The target was a winged helix-turn-helix domain-containing protein from Actinomycetes: MYDDSSGRIVAGLRDWIAGAAPGARLPSSRELVTRYGASPVTVQKALRTLVAQGAVETRPGVGAFVRAVRVARPNDHGWQTAALGP

The starting design was a 93-residue minibinder: SMLEKMRRVFKEILENISPEIRERIKKEAEEALESDKKKAQIFVLLDLLDYGINPELIDFLEKFENAKSPAERLMLRQAISFIVELVEEIENQ

Predicted complex (target, then binder):
């Protein structure tokens, strides 16, 4: 019933996350405001929802990232944790 | 007070980001103060949130993203000026 603008952003970012590398940095909130034509508060609510759903991990002082699913492959290029680092 | 709380929140976020990011945010804040455009000032706060999601900052943003009165605009300007001051304080330590 409610037209939840943050829900639209959540859906769009989940699609983006599905195509992104594990541990990839999310677009900035400023970029999301522009891309979705949404208020800063609406963007922040959407990001909070994605964190609660486990799709996004925040690292204080660093930013917001696609939550890495560690499906480890032996010898896969040598730096699995760097994708989650600062 | 609300401004005292915001200064504490800003300090916490600013202390935990890289010097390069801190300097960029300081420059954005200086430019937003110089232009005195509300939208630019709000975007400085949004940039901070990218580095530290904080309920008090989100509440402040919600209260001031549509600031209209002179008192509201003054409080927003004062919050942005704290960011400049804090970056200088941190980088002088």
């Amino acid at each position: 019933m409610y037209d939840d603008s943050s829900g639209r952003i959540v859906a769009g970012l989940r699609d983006w996350i599905a195509g992104a590398a594990p541990g990839a940095r999310l677009p900035s909130s400023r970029e999301l405001v522009t891309r979705y034509g949404a208020s800063p508060v609406t963007v922040q609510k959407a990001l909070r929802t994605l964190v609660a759903q486990g799709a996004v991990e925040t690292r204080p002082g660093v930013g917001a990232f696609v939550r890495a699913v560690r499906v480890a492959r032996p010898n896969d290029h040598g730096w699995q944790t760097a994708a989650l680092g600062p | 007070s609300m401004l005292e709380k915001m200064r504490r929140v800003f300090k916490e976020i600013l202390e935990n980001i890289s010097p390069e990011i801190r300097e960029r945010i300081k420059k954005e804040a200086e430019e937003a103060l110089e232009s005195d455009k509300k939208k630019a000032q709000i975007f400085v706060l949004l940039d901070l949130l990218d580095y530290g999601i904080n309920p008090e900052l989100i509440d402040f943003l919600e209260k001031f993203e549509n600031a209209k009165s002179p008192a509201e605009r003054l409080m927003l300007r004062q919050a942005i000026s704290f960011i400049v001051e804090l970056v200088e304080e941190i980088e002088n330590q």

The site included the target's helical residues R30, V33, P40, V41, Q44, K45 and R48, the loop serines S28 and S29, and a loop-and-strand stretch around G61. The binder faced it mainly with helices 3 and 4. All the structures and binding outcomes here came from computation, and none from experiment. Each variant was compared with the template, the best design up to that point.

The first variant was E28->K + L61->Y. The binder's E28 had formed a salt bridge with target R30, and its L61 had rested on target P40 and V41. Predicted affinity decreased sharply, and no reliable complex emerged. Lysine probably repelled the arginine, while tyrosine may have been too bulky.

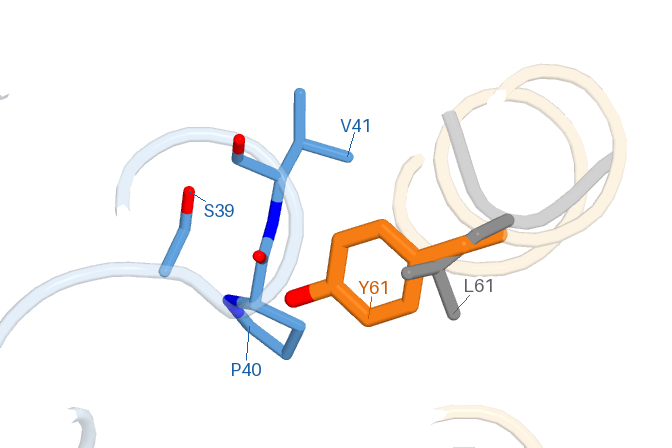
L61->Y by target S39, P40 and V41, overlaid on the earlier pose, with the old side chain gray, the new one orange and target residues blue. In every panel, a dashed line is a polar contact in that particular model; the text goes by what most predictions agree on, which may be fewer bonds.

Next came I58->Q + L61->W, replacing an isoleucine that grazed target Q44 and R48, and the same leucine. This was predicted to impair binding severely, leaving the binder's placement uncertain. Tryptophan may have crowded target P40 and V41, though the polar glutamine could also have contributed.

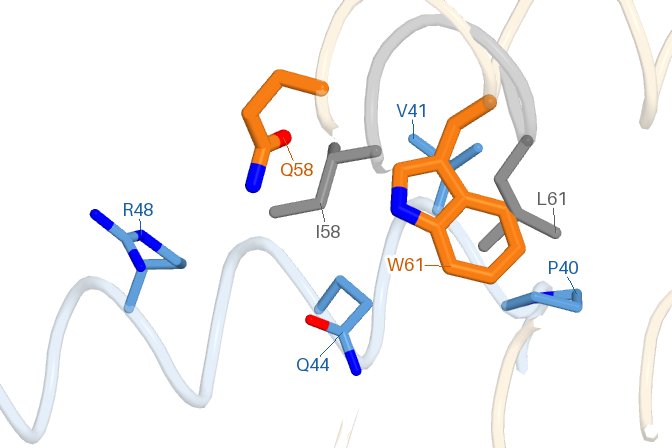
L61->W + I58->Q with target P40, V41, Q44 and R48.

In L46->K + E62->K, the leucine had lain against target S29, P40 and Q44, and the glutamate against V41. Predicted affinity decreased steeply, with no dependable binding mode. Two added positive charges were probably a poor match for a site already carrying arginines and a lysine.

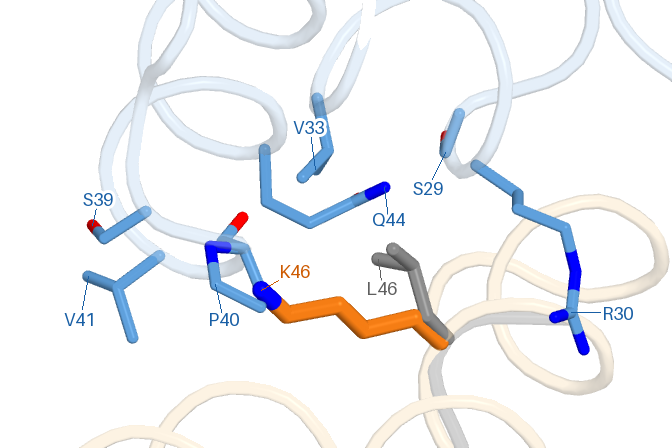
L46->K among target S29, R30, P40 and Q44, overlaid on the earlier pose.

F43->K + E62->M replaced a phenylalanine touching target R30 and V33, and the glutamate on V41. The pair was predicted to impair binding greatly, and the model could not place the binder with confidence. Lysine beside target R30 was a likely source of repulsion.

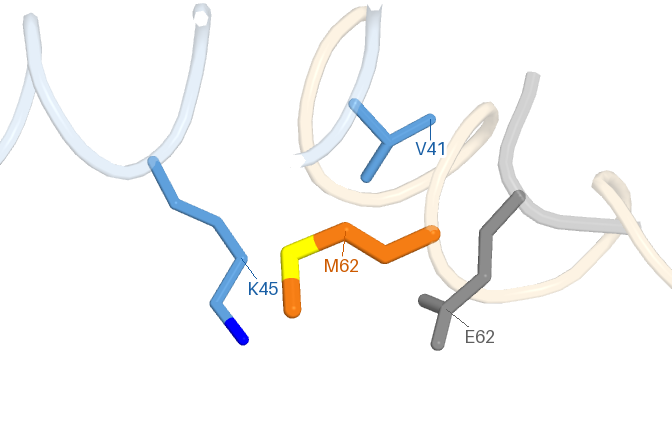
E62->M near target V41 and K45.

F43->D + I53->L changed that phenylalanine again, along with a loop isoleucine touching target T58. Predicted affinity increased, and this variant became the template. D43 gave up target V33 but formed a salt bridge with R30, L53 touched target R48, and the binder's L46 also reached R30. Charge pairing plausibly helped, although the leucine's share was unknown.

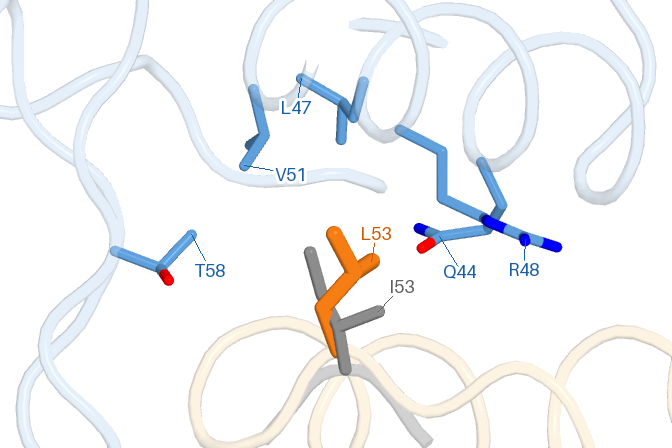
I53->L with target Q44, L47, R48, V51 and T58.

D43->E + D50->S altered the new bridge to target R30 and an aspartate that hydrogen-bonded to target S29, including its backbone. A large decrease in predicted affinity followed, with no trustworthy complex. Serine may have been too short to keep those bonds, or glutamate too long for its place.

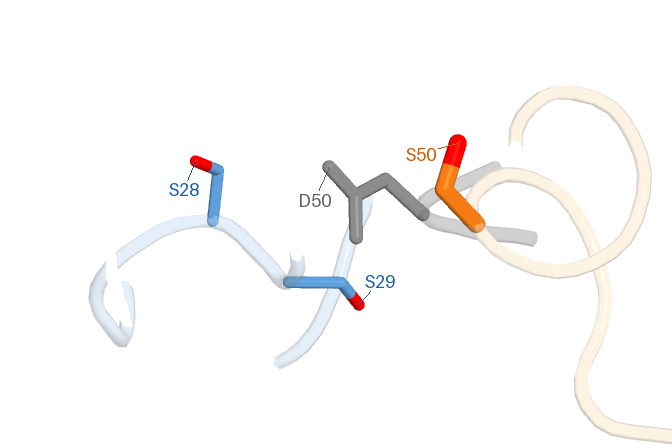
D50->S beside target S28 and S29.

D43->Y + P55->E replaced the aspartate paired with target R30 and a proline that only brushed R48. This was predicted to impair binding. E55 formed a salt bridge with target R48, but Y43 merely leaned on R30 and P40, and the binder's L46, L53 and I58 each lost a contact. These losses apparently outweighed the new bridge.

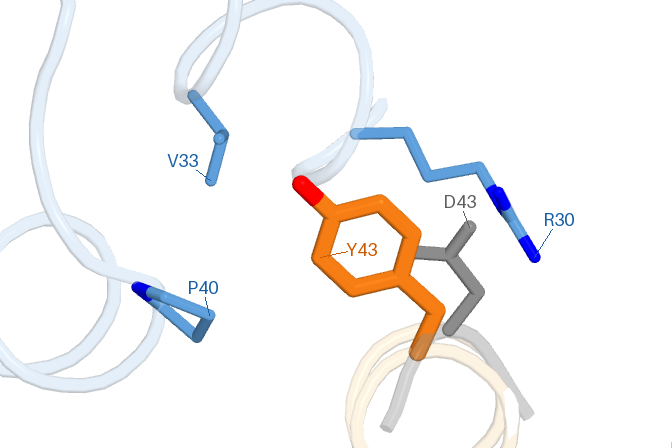
D43->Y with target R30, V33 and P40.

I17->M + P55->E changed the same proline and a loop isoleucine resting on target G61. The combination was predicted to improve binding and was carried forward as the template. E55 lay along target R48 and bridged to it, M17 hardly reached G61, and the binder's N16 gained target P60. The bridge, now with D43 retained, was a likely benefit, though methionine may have mattered too. In this template the binder's E62 also paired with target K45.

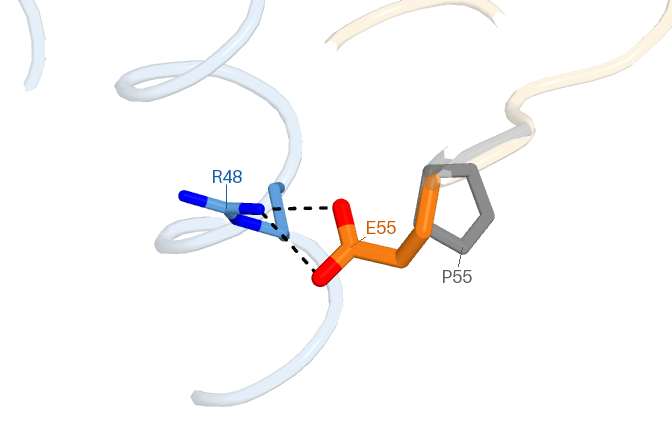
P55->E beside target R48.

With N16->H + I42->F, the old residues had touched target P60 and P40, respectively. Predicted affinity decreased greatly. Both rings kept those contacts, but the binder's L61 left target P40 and V41, and its E62 lost K45. The larger phenylalanine may have pushed helix 4 away.

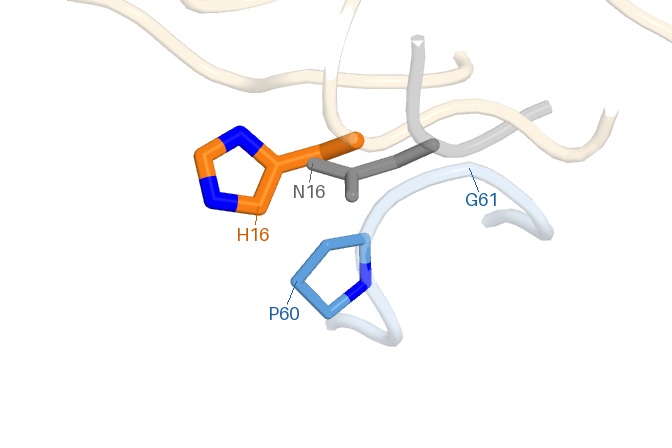
N16->H near target P60 and G61.

L46->D + Y51->N involved two well-connected binder residues. The leucine had touched target S29, R30, P40 and Q44, while the tyrosine covered target G61 and V62 and shared a backbone hydrogen bond with G61. The variant was predicted to impair binding severely and yielded no reliable arrangement. Both substitutions removed nonpolar surface, and burying aspartate was probably costly.

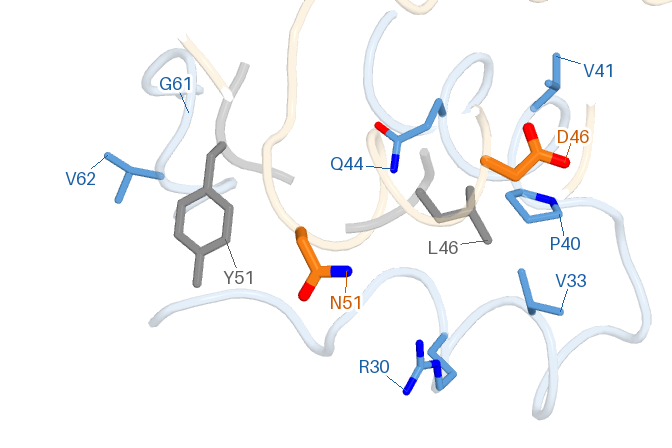
L46->D + Y51->N with target R30, P40, Q44, G61 and V62.

In I42->P + I58->Y, the isoleucines had rested on target P40 and Q44, respectively. The decrease in predicted affinity was large. Y58 spread over target V41, Q44 and R48, but P42 made no lasting contact, and the binder's L61 lost V41 and its E62 lost K45. Proline may have distorted helix 3, or tyrosine displaced its neighbours.

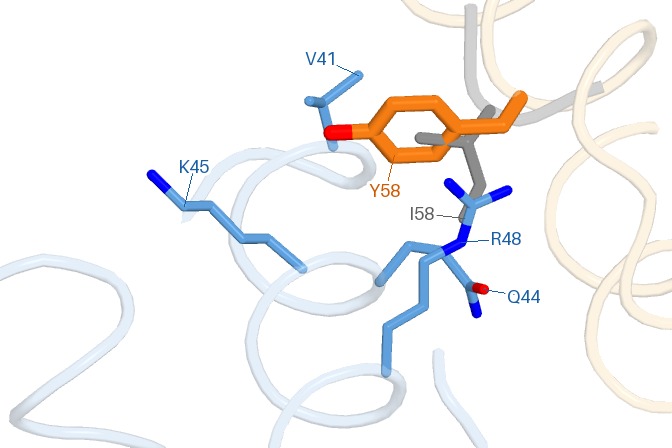
I58->Y with target V41, Q44, K45 and R48.

D43->Y + E65->A removed the aspartate bridging to target R30 and a glutamate that touched V41 and hydrogen-bonded to its backbone. Predicted affinity decreased sharply, and the complex became uncertain. Neither replacement could reproduce the old polar interaction, which probably loosened the interface in two places.

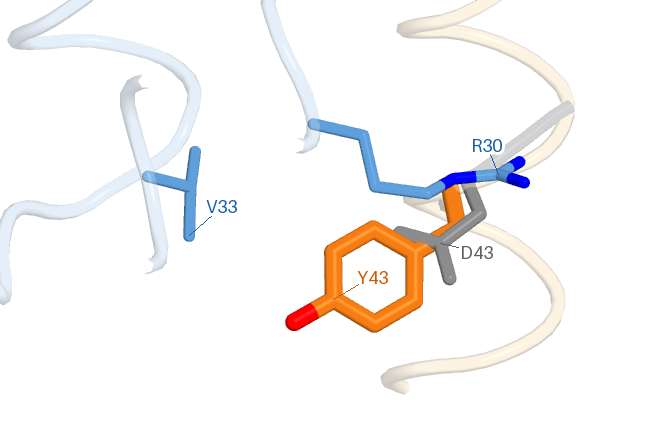
D43->Y near target R30 and V33.

L49->V + E55->Q changed a leucine on target Q44 and the glutamate paired with R48. This was predicted to impair binding greatly. V49 still touched target Q44, and Q55 hydrogen-bonded to R48, but the binder's L61 lost P40 and V41, and its E62 lost K45. A neutral amide may have held helix 4 less firmly than a charge.

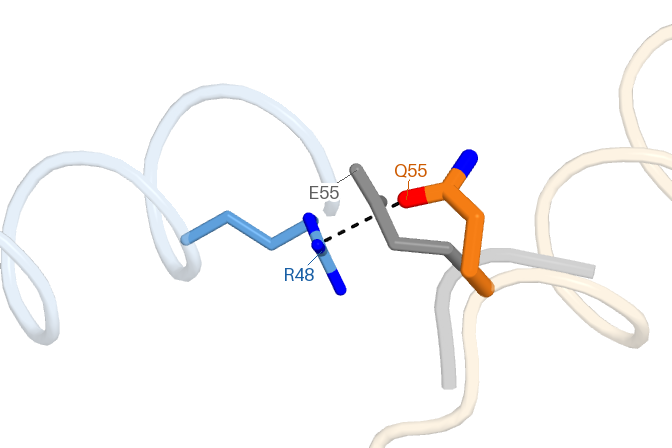
E55->Q beside target R48.

Y51->L + E62->D replaced the tyrosine on target G61 and V62, and the glutamate that touched V41 and bridged to K45. Predicted affinity decreased steeply. L51 kept the tyrosine's contacts, and D62 stayed on target V41 but no longer paired with K45. Aspartate was probably too short to reach the lysine.

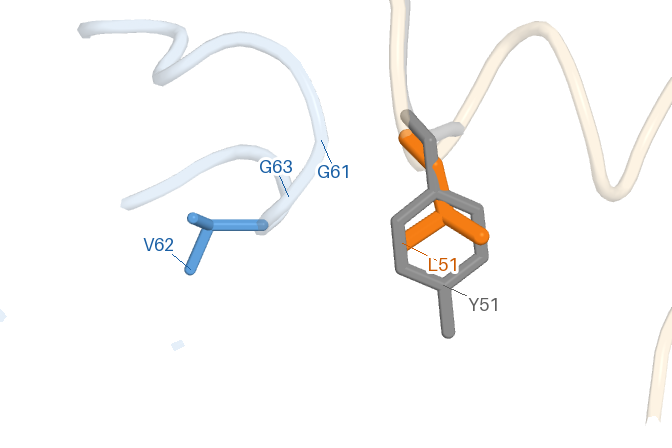
Y51->L with target G61, V62 and G63.

In E15->K + M17->L, the glutamate had no persistent target contact, and the methionine only skimmed target G61. The pair was predicted to impair binding severely. K15 made no steady contact either, and L17 settled against target G61. The contacts did not explain the result.

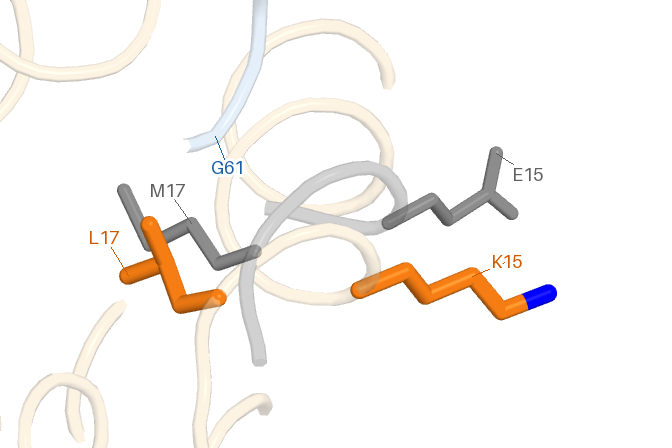
M17->L + E15->K near target G61.

D47->E + Y51->N changed another aspartate bridging to target R30, and the tyrosine on target G61 and V62. There was a large decrease in predicted affinity. E47 kept its bridge, but the binder's D43 lost its own, and N51 held target G61 without reaching V62. A new hydrogen bond from binder E65 to target S39 evidently did not compensate. The longer glutamate may have disturbed the acids around R30.

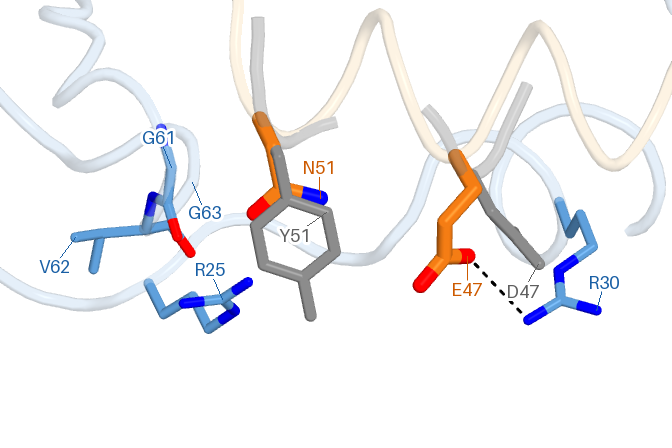
Y51->N + D47->E with target R25, R30, G61 and V62.

Y51->H + K63->R paired that tyrosine with a lysine that had no regular target contact. This was predicted to impair binding. H51 kept the backbone bond to target G61 but lost V62, the binder's N16 left target P60, and R63 made no steady contact. The smaller ring perhaps covered this stretch less well.

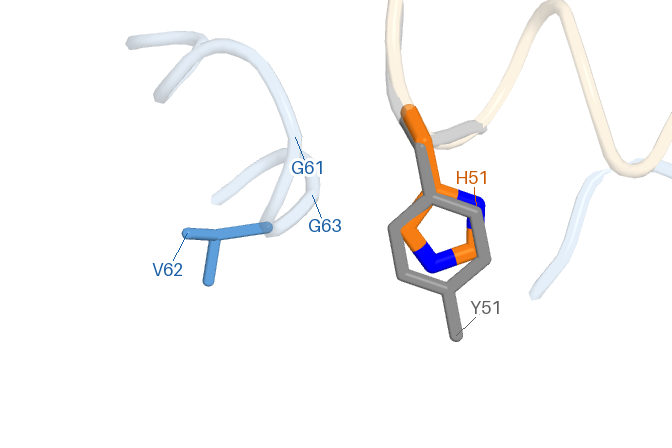
Y51->H with target G61, V62 and G63.

Y51->F + E62->I removed the tyrosine's hydroxyl and the glutamate spanning target V41 and K45. Predicted affinity decreased greatly. F51 preserved the contacts with target G61 and V62, and I62 touched V41 but could not pair with K45. The missing bridge was the likelier cause, though the hydroxyl was not tested alone.

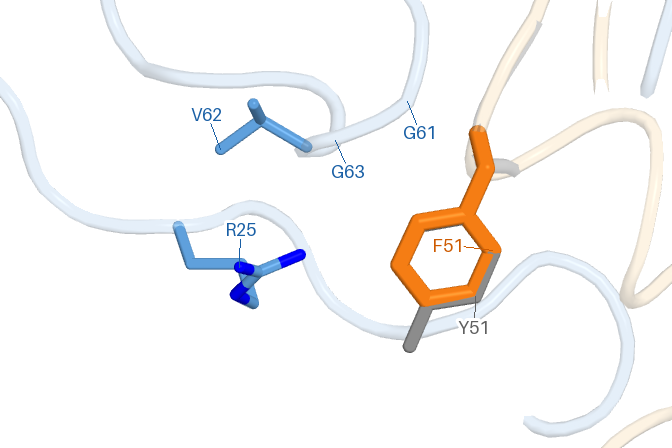
Y51->F with target R25, G61, V62 and G63, with the old binder overlaid on the new pose.

L49->Y + E55->G replaced the leucine on target Q44 and the glutamate bridging to R48. It was predicted to impair binding severely. Y49 stayed on target Q44, but G55 scarcely met R48, and the binder's E62 lost K45. The binder's I58 and E65 gained contacts with target R48 and P40, respectively, which apparently could not offset two lost bridges.

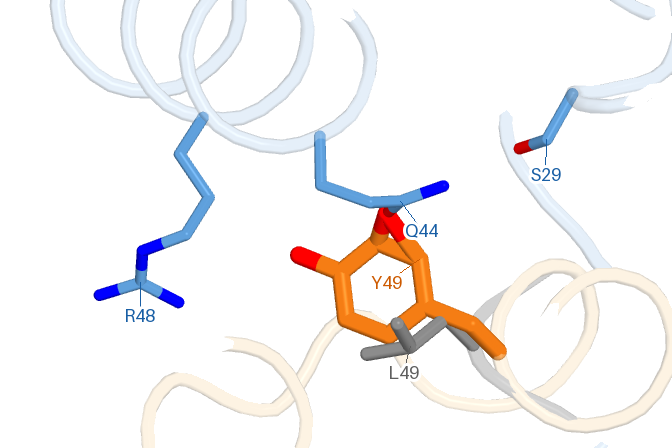
L49->Y with target S29, Q44 and R48.

The best design overall carried I17->M + F43->D + I53->L + P55->E. Its predicted affinity had increased greatly over the start, and its modelled interface was confident: SMLEKMRRVFKEILENMSPEIRERIKKEAEEALESDKKKAQIDVLLDLLDYGLNEELIDFLEKFENAKSPAERLMLRQAISFIVELVEEIENQ

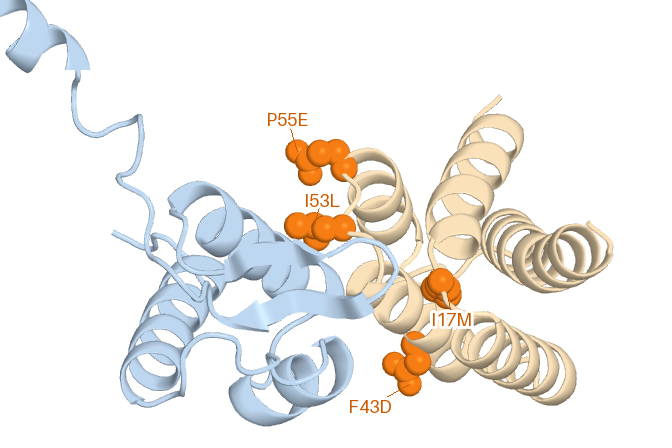
The final complex, with the target pale blue, the binder pale orange and the side chains that differ from the start as orange spheres.

So what did this target want? Because substitutions came in pairs, each preference remained an inference. The predictions favored acids facing the target's basic residues: binder E28, D43 and D47 around target R30, binder E55 at target R48, and binder E62 at target K45. Length seemed to matter as well as charge, with aspartate preferred at binder positions 43 and 47 and glutamate at 62.

Between these charges, the predictions favored medium-sized aliphatic side chains: binder I42, L46, L49, I58 and L61 over target P40, V41 and Q44, with binder L53 against target V51 in the final model. They also favored keeping the hydrogen bonds from binder D50 to target S29 and from binder E65 to the backbone of target V41. At binder position 51, every replacement with a reliable pose kept the backbone bond to target G61, yet none of those variants matched the template with tyrosine.

The predictions argued against adding lysines near this basic site, putting aromatic rings or charges in place of the aliphatic residues, placing proline in helix 3, and neutralizing the bridging acids. Extra contacts did not rescue variants that had lost a salt bridge.